Antibody recognition of a SPOR domain-containing protein

The target is a SPOR domain-containing protein from Leptolyngbyaceae, possibly a single domain of it. Its binding site combines a loop bearing both acidic and basic side chains, strands with exposed hydrophobic residues, and one face of a helix.

Target sequence: MVSQASTMSQPDSPSVPFPVLNGKSVKNCHIILPNDPKPTSAVWYGNRFYGFVRAYADLGAAHRAAERLMARGNAVILTQVRRGLVLWVFEPDAQLARTSRR

Starting antibody Fv: VH: EVQLVQSGAEVKKPGESLRISCKGSGYSFTSYWISWVRQMPGKGLEWMGRIYPDDSTTNYSPSFQGHVTLSADKSISTAYLQWSSLKASDTAIYYCARELGDPRYVLDSWGQGTLVTVSS VL: DIQMTQSPSSLSASVGDRVTITCRASQSILLFLNWYQQKPGKAPKLLIYAEDDLHSGVPSRFSGRLSGTDFTLTISSLQPEDFATYYCQQSRKSPVTFGQGTKVEIK

Folding the sequences together gives this model.
């Protein structure tokens, strides 16, 4: 729906700014992480699984958290929801959970 | 109101078996993980493992794998921590705690603790 | 396993003081850091989860933050009921692990 250009901010990001996406730009899914037998919430975007970190009502707080994680070498995305933003982090060791049920 | 009520204090000898309980109320018992946490006398907190009561899926800390068994009886909203053969080093307070759910492993409601004393 | 190191191990402070407790993980835990309060003879109580999210019913004088590599718990104005031991806990990877605790004594 609406994409924000928040990645045009003054501080230079490392190699890639984190995107702020609407829900239609990602595919909701579930993943299995190492040492955890139950699926967890994730999104598929850009050929990567991003695992849920948390939701933020305060948009500034979400951006600052994403910047802190990115400064430490993580790949992150933000997705728009009705009451704010959700922060997701790239999970390189994730496996897709089987979601064949409708 | 979410409540976790644990069984009473136990005094046991090495080699004896023991099962302690944790009864949940005020929420959908089968929809939340229950973690168990050990606190040895004068020491900090140690996560032992967790169980998902709906299907009894478990997730143990390697330090406790094979030494304790977690189980649940969802018909009476109760989780259990069990030893087949207690050791003196099992003397501690044992807490059950409910997970918030998302994020995972966040322990938002705790039982009052069960003191287990194991001595010759 | 991820080791959690708290500092200091203990401290004494007066009512009204600003108190800061620091927690560091041996490897990245993202924002998956939680804080618990335990009073003598009682179960732990969740204060803050996911770095800075205040649990329901917890007074606003408690706050958490990641700064650099350190997670901090701050009590902005220490109250008599705040004497307790405080534990950080990482919830990033199983087995989840706690810091060794920080005992706060009020003078």
């Amino acid at each position: 729906m609406v994409s924000q250009a928040s990645t045009m901010s003054q501080p230079d990001s490392p190699s890639v700014p984190f995107p702020v996406l609407n829900g239609k730009s990602v595919k909701n899914c579930h993943i299995i992480l190492p040492n955890d037998p139950k699926p967890t919430s994730a999104v598929w975007y850009g050929n990567r699984f991003y695992g849920f970190v948390r939701a933020y009502a305060d948009l500034g707080a979400a951006h600052r958290a994403a910047e802190r994680l990115m400064a430490r070498g993580n790949a992150v995305i933000l997705t728009q929801v009705r009451r704010g933003l959700v922060l997701w982090v790239f999970e390189p060791d994730a496996q897709l959970a089987r979601t064949s049920r409708r | 109101e979410v409540q976790l009520v644990q069984s009473g204090a136990e005094v046991k000898k090495p080699g004896e078996s023991l099962r302690i309980s944790c009864k949940g109320s005020g929420y959908s018992f089968t929809s939340y993980w229950i973690s168990w946490v050990r606190q040895m006398p004068g020491k900090g907190l140690e996560w032992m493992g967790r169980i998902y009561p709906d299907d009894s899926t478990t997730n143990y800390s390697p330090s406790f794998q094979g030494h304790v068994t977690l189980s649940a009886d969802k018909s009476i909203s109760t989780a259990y921590l069990q030893w087949s053969s207690l050791k003196a080093s099992d003397t501690a307070i044992y807490y059950c705690a409910r997970e918030l759910g998302d994020p995972r492993y966040v322990l938002d409601s705790w039982g009052q603790g069960t003191l287990v004393t194991v001595s010759s | 396993d991820i080791q959690m190191t708290q500092s200091p191990s203990s401290l004494s402070a007066s009512v009204g003081d600003r108190v800061t407790i620091t927690c560091r993980a041996s490897q990245s835990i993202l924002l998956f850091l939680n804080w618990y309060q335990q009073k003598p003879g009682k179960a732990p109580k969740l204060l803050i989860y996911a770095e800075d999210d205040l649990h329901s019913g917890v007074p606003s004088r408690f706050s958490g933050r990641l700064s650099g590599t350190d997670f901090t718990l701050t009590i902005s104005s220490l109250q008599p009921e705040d004497f307790a031991t405080y534990y950080c806990q990482q919830s990033r990877k199983s087995p989840v692990t706690f810091g060794q605790g920080t005992k706060v004594e009020i003078k």

Heavy-chain and light-chain residues carry the prefixes H: and L:, target residues carry none, and numbering is sequential along each chain. All structures and effects described here come from computation, and none is measured by experiment.

Bearing H:Asp102→Glu and L:Asp53→Ile, the binder is predicted to bind more strongly than the starting design. In CDR-H3, the aspartate rests against Phe52, whereas the longer glutamate hydrogen-bonds to Ser41, including its backbone. In CDR-L2, isoleucine gives up a salt bridge to Arg54 but still lies against it. The added reach may outweigh that loss, although the changes are not tested apart. Both are carried forward.

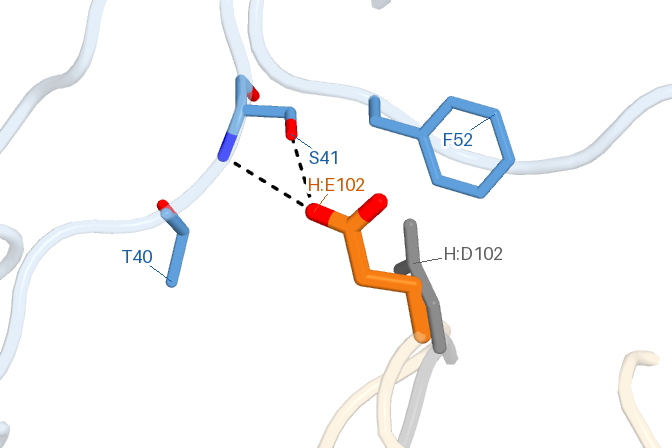
H:Asp102→Glu beside Thr40, Ser41 and Phe52, with the old side chain gray, the new one orange and target residues blue. Each close-up shows one of several predicted models, with close polar atoms joined by dashes; some don't hold up in repeat predictions, and the text doesn't count them.

The variant with H:Glu102→Gln, H:Arg104→Asn and L:Phe32→Ile is predicted to be a far weaker binder than the best design so far. The original residues hydrogen-bond to Ser41, pair with Asp36 and cover Val53, respectively. The variant cannot be placed reliably on the target, but asparagine lacks the charge for the Asp36 salt bridge, which is one plausible cost.

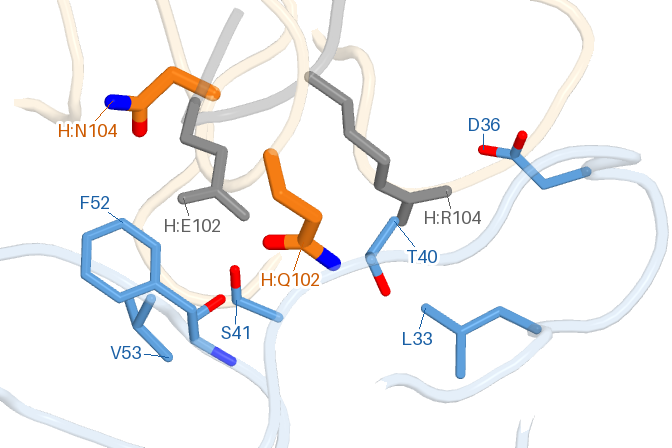
H:Glu102→Gln and H:Arg104→Asn, laid onto the earlier design's pose near Asp36, Ser41 and Phe52.

After H:Thr57→Val and H:Leu100→Gly, the binder is expected to hold the target much more loosely than the best design so far does. The threonine in CDR-H2 lies against Pro37 and Lys38, while the valine only grazes Arg102 at the target's C-terminus. H:Leu100 has no consistent contact, and glycine merely brushes Lys38. Glycine may make CDR-H3 too flexible and so disturb the fit indirectly.

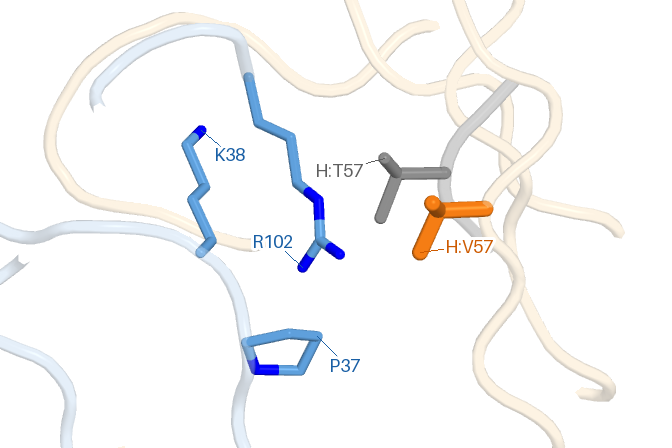
H:Thr57→Val with the target's Pro37, Lys38 and Arg102.

With H:Thr57→Ser and L:Phe32→Ile, predicted binding is much weaker than for the best design so far. Serine removes a methyl group beside Pro37 and Lys38, and isoleucine replaces the flat ring on Val53 with a branched chain. Either could spoil the packing, but no dependable bound structure emerges to show how.

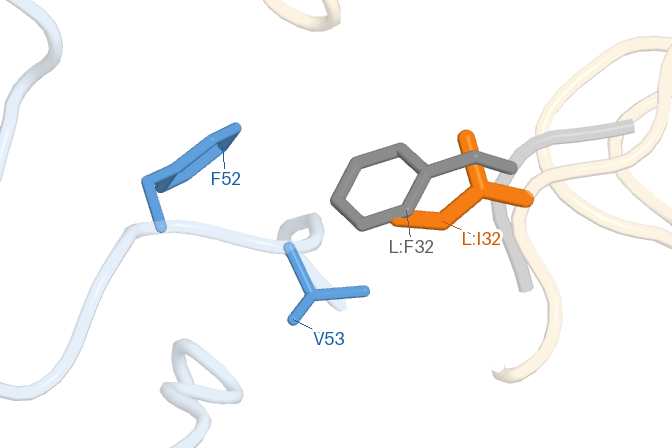
L:Phe32→Ile beside Phe52 and Val53.

The H:Glu102→Tyr, H:Arg104→Lys variant is computed to be a far weaker binder than the best design so far. Tyrosine leaves Ser41 to lie against Phe52 and Val53 and hydrogen-bond to their backbone. Lysine retains the salt bridge to Asp36 and hydrogen-bonds to Thr40, against which the arginine rests. These contacts look reasonable and do not explain the loss.

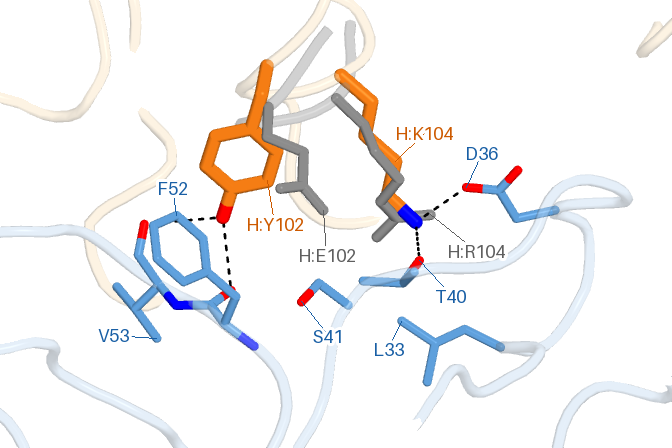
H:Arg104→Lys and H:Glu102→Tyr among Asp36, Thr40, Ser41, Phe52 and Val53.

After H:Glu102→His, L:Leu31→Val and L:Phe32→Asn, the modelled binder holds on about as tightly as the best design so far, and the changes are not kept. Histidine trades the Ser41 hydrogen bonds for contact with Phe52. Valine meets Arg54 instead of Val53 and Leu69, asparagine scarcely reaches Val53, and H:Arg104 loses its packing against Asp36. Why this costs so little is unclear, but in this combination the ring of L:Phe32 is dispensable.

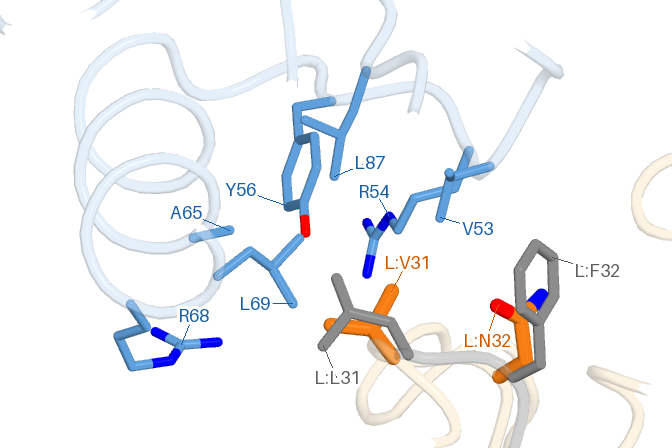
L:Leu31→Val and L:Phe32→Asn near Val53, Arg54 and Leu69.

Bearing L:Leu31→Thr and L:Asp52→Gln, the binder is predicted to bind far less strongly than the best design so far. The leucine sits on hydrophobic Val53 and Leu69, and the aspartate pairs with Arg54. The new contacts are uncertain, but a smaller, polar threonine and an uncharged glutamine would seem poorer partners for these surfaces.

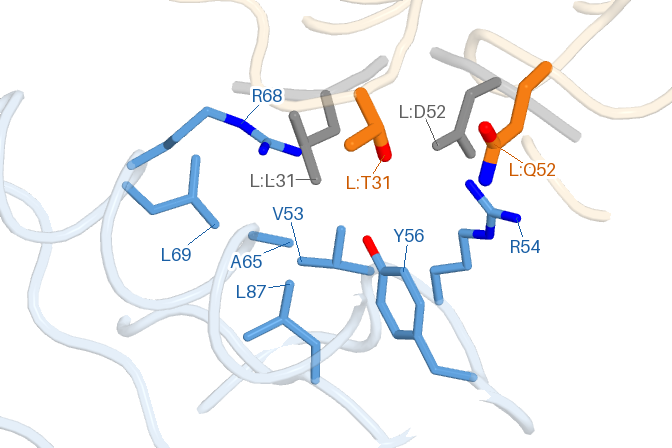
L:Leu31→Thr and L:Asp52→Gln near Val53, Arg54 and Leu69.

The H:Tyr105→Arg, L:Glu51→Lys variant is expected to be a much weaker binder than the best design so far. The tyrosine lies against Asp36 and hydrogen-bonds to it, while the glutamate forms a salt bridge with Arg68 on the helix. Lysine would set a like charge against that arginine. Repulsion is a reasonable inference, though the variant has no well-defined bound position.

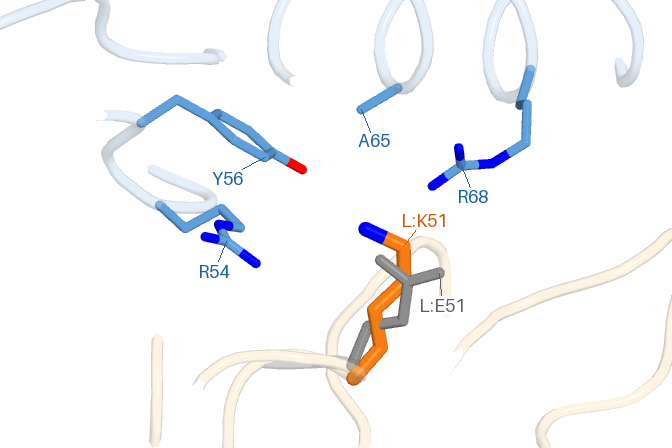
L:Glu51→Lys, laid onto the earlier design's pose near Arg54, Tyr56 and Arg68.

After H:Arg104→Asp and H:Tyr105→Arg, the predicted hold is far looser than that of the best design so far. Both original residues engage Asp36, and the new aspartate would confront it with another negative charge. An arginine one position along apparently does not compensate, although its placement cannot be trusted.

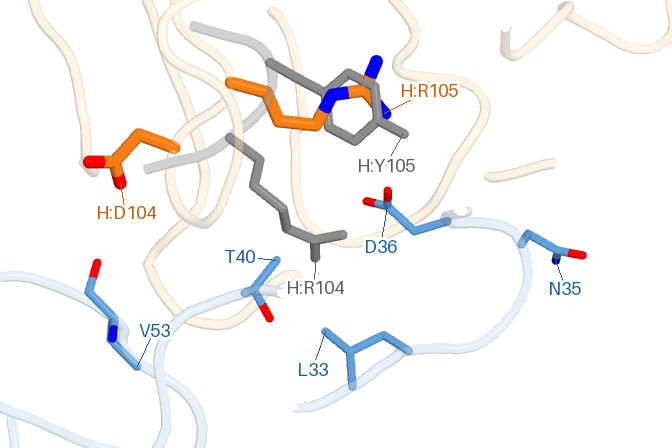
H:Arg104→Asp and H:Tyr105→Arg, laid onto the earlier design's pose near Asn35, Asp36 and Thr40.

Carrying H:Asn59→His and H:Pro103→Val, the binder is computed to bind much less strongly than the best design so far. The asparagine rests on Pro37, and the proline only skims Val53. No reliable complex is obtained. Histidine may crowd the target's loop, or CDR-H3 may need the backbone restraint that proline supplies.

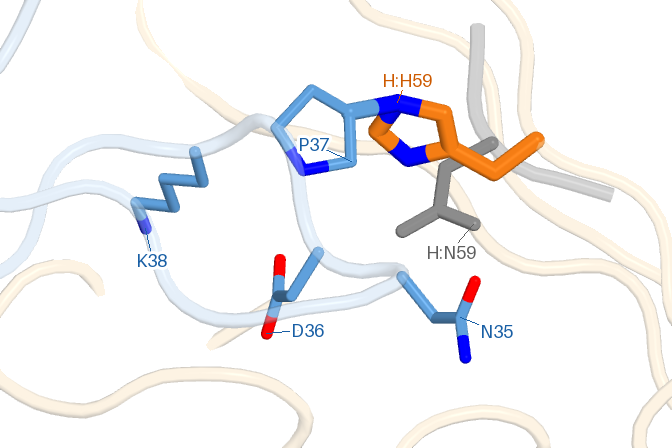
H:Asn59→His beside Asn35, Asp36, Pro37 and Lys38.

The variant with H:Asn59→Leu, H:Glu102→Asp and L:Glu51→Thr is a far weaker predicted binder than the best design so far. It puts a nonpolar group beside Pro37, shortens the side chain that reaches Ser41 and removes the charge that pairs with Arg68. With its bound geometry unresolved, the loss cannot be divided among these changes.

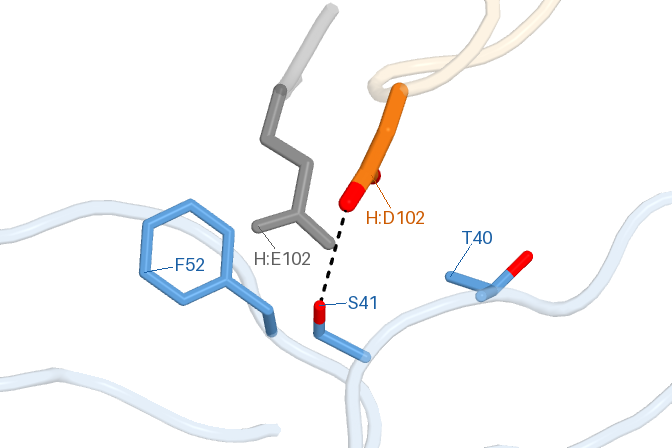
H:Glu102→Asp beside Thr40, Ser41 and Phe52.

After H:Glu102→Tyr, H:Tyr105→Met and L:Arg92→Tyr, the binder is expected to hold on much more loosely than the best design so far. The replaced residues supply hydrogen bonds to Ser41 and Asp36 and, from CDR-L3, a salt bridge to Glu91. Where the new side chains settle is uncertain, but giving up so much polar complementarity is probably costly.

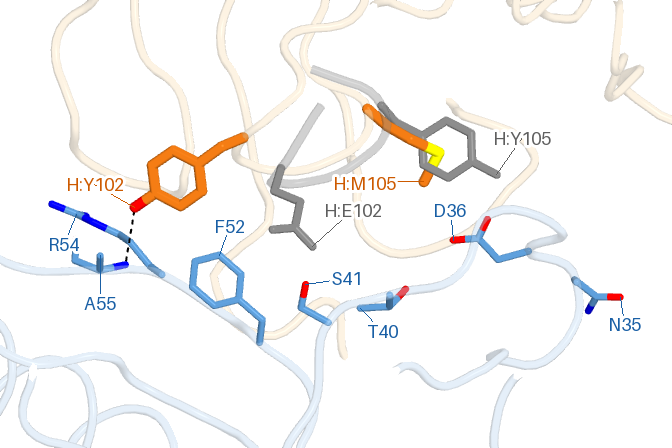
H:Glu102→Tyr and H:Tyr105→Met near Asp36, Ser41 and Phe52.

Bearing H:Pro103→Phe and H:Arg104→Tyr, the binder is predicted to bind far less strongly than the best design so far. Bulky rings replace the compact proline near Val53 and the arginine that meets Asp36 and Thr40. Crowding, altered loop shape and the lost charge are all possible causes, and there is no trustworthy structure to distinguish them.

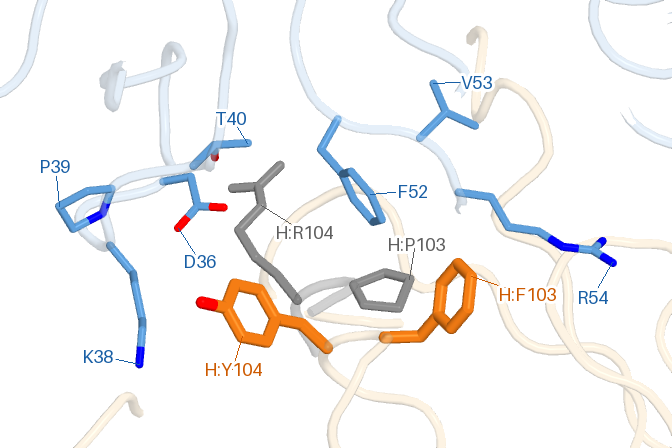
H:Arg104→Tyr and H:Pro103→Phe near Asp36, Thr40, Phe52 and Val53.

The variant with H:Asp55→Glu, H:Arg104→Gln and L:Ile53→Leu is modelled as a much weaker binder than the best design so far. The aspartate's salt bridge to Lys38 disappears, and the glutamate only brushes the target's Arg102. Glutamine offers Asp36 a hydrogen bond in place of a salt bridge, while leucine stays against Arg54. H:Thr57 also leaves Pro37 and Lys38, suggesting that CDR-H2 slips off the target's loop.

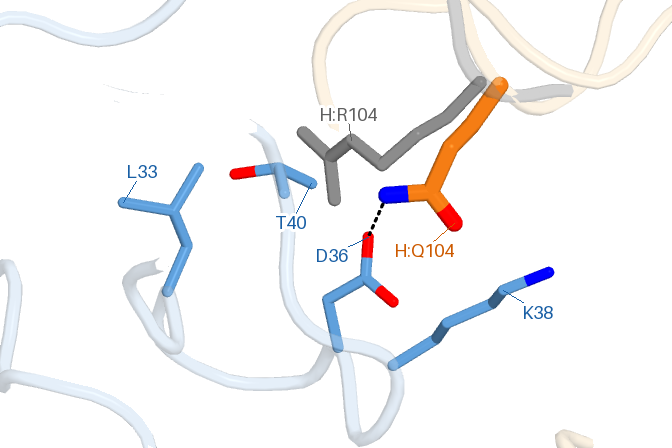
H:Arg104→Gln near Leu33, Asp36, Lys38 and Thr40.

After H:Asp54→Tyr, H:Asp55→Ser and H:Thr57→Val, the binder is predicted to hold on more tightly than the best design so far does. Neither H:Asp54 nor its replacement makes a lasting contact, serine abandons the salt bridge to Lys38, and valine keeps only the packing on Pro37. Lys38 instead pairs with H:Glu99 and lies against H:Arg50, despite their like charges. Removing acidic groups from CDR-H2 may free the lysine to take a better partner. All three changes are carried forward, and the tolerance of valine here casts suspicion on H:Leu100→Gly in their earlier pairing.

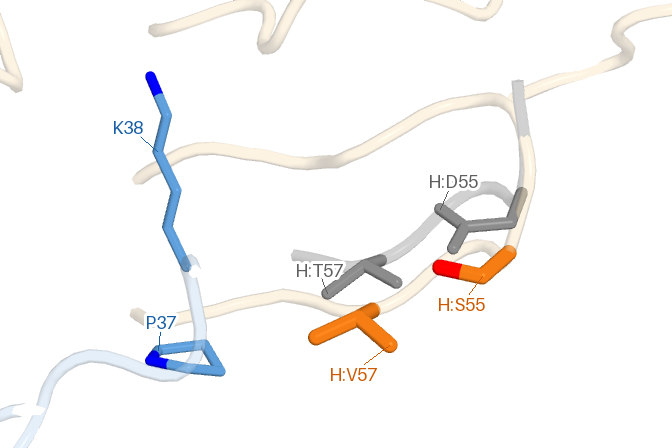
H:Thr57→Val and H:Asp55→Ser beside Pro37 and Lys38.

With H:Pro103→Met and L:Ile53→Tyr, computed binding is far weaker than for the best design so far. In that design the proline now rests on Phe52, and the isoleucine on Arg54. The variant finds no convincing placement. Methionine may relax CDR-H3, or tyrosine may be too large for its position.

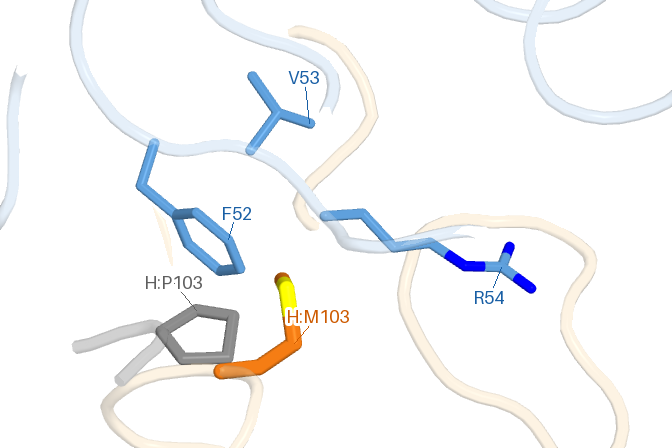
H:Pro103→Met beside Phe52, Val53 and Arg54.

The L:Leu30→Val, L:Asp52→Ala variant is predicted to be a much weaker binder than the best design so far. The leucine spans Leu69 and Val89, which the shorter valine may fail to reach, and alanine cannot keep the salt bridge to Arg54. Both explanations are inferences, since the variant's own contacts are undetermined.

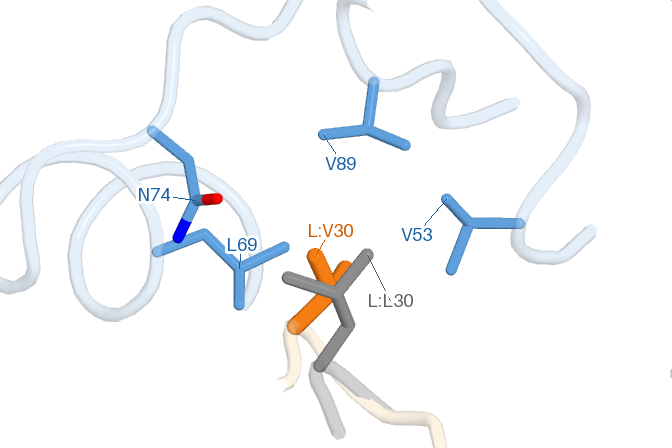
L:Leu30→Val near Val53, Leu69, Asn74 and Val89.

After H:Tyr105→His and L:Lys93→Arg, the binder is expected to hold on more tightly than the best design so far does. Histidine preserves the hydrogen bond to Asp36 while shifting its packing to Lys38. The lysine has no regular partner, but arginine forms a salt bridge with Glu91. H:Arg104 also pairs with Glu91 and ceases to lie against Asp36. The backbone hydrogen bond to Lys38 passes from H:Gly101 to H:Leu100, the backbone of L:Leu66 bonds to Arg68, and the charge of H:Arg50 is no longer close to Lys38. Better charge pairing plausibly explains the gain, and both changes are kept.

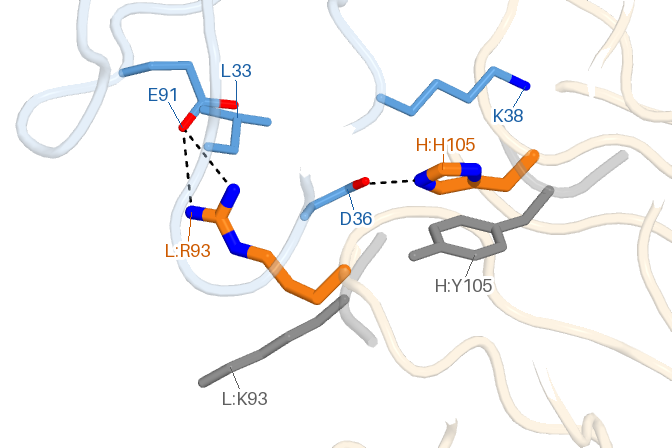
H:Tyr105→His and L:Lys93→Arg with Leu33, Asp36, Lys38 and Glu91.

This design is the best overall, with a confidently modelled interface and far stronger predicted binding than the start. It carries H:Asp54→Tyr, H:Asp55→Ser, H:Thr57→Val, H:Asp102→Glu, H:Tyr105→His, L:Asp53→Ile and L:Lys93→Arg.

Final sequence: VH: EVQLVQSGAEVKKPGESLRISCKGSGYSFTSYWISWVRQMPGKGLEWMGRIYPYSSVTNYSPSFQGHVTLSADKSISTAYLQWSSLKASDTAIYYCARELGEPRHVLDSWGQGTLVTVSS VL: DIQMTQSPSSLSASVGDRVTITCRASQSILLFLNWYQQKPGKAPKLLIYAEDILHSGVPSRFSGRLSGTDFTLTISSLQPEDFATYYCQQSRRSPVTFGQGTKVEIK

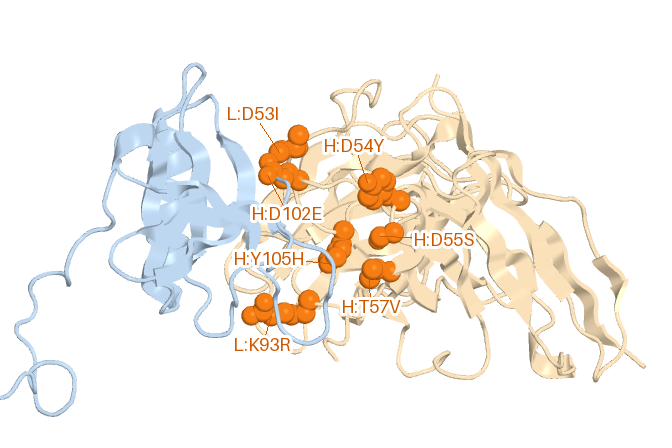
The whole final complex, with the target pale blue, the binder pale orange and side chains that differ from the start as orange spheres.

The predictions favor a binder that matches the target's charges locally. Acidic H:Glu99, L:Asp52 and L:Glu51 meet Lys38, Arg54 and Arg68, respectively. Basic H:Arg50 meets Asp36, while H:Arg104, L:Arg92 and L:Arg93 gather at Glu91. Hydrogen-bonding side chains, H:Glu102 and H:His105, serve Ser41 and Asp36. Nonpolar packing completes the site, with H:Trp33 and H:Val57 on Pro37, H:Pro103 on Phe52, L:Leu30 on Leu69 and Val89, and the more negotiable L:Leu31 and L:Phe32 on Val53.

The predictions disfavor replacing H:Arg104, H:Pro103 or H:Asn59, removing the charge of L:Glu51 or L:Asp52, and putting glycine in place of H:Leu100, although each is tested only alongside other changes. Not every salt bridge needs preserving: those of L:Asp53 and H:Asp55 are lost in designs with better predicted binding, and in each case the target's basic residue has another acidic partner.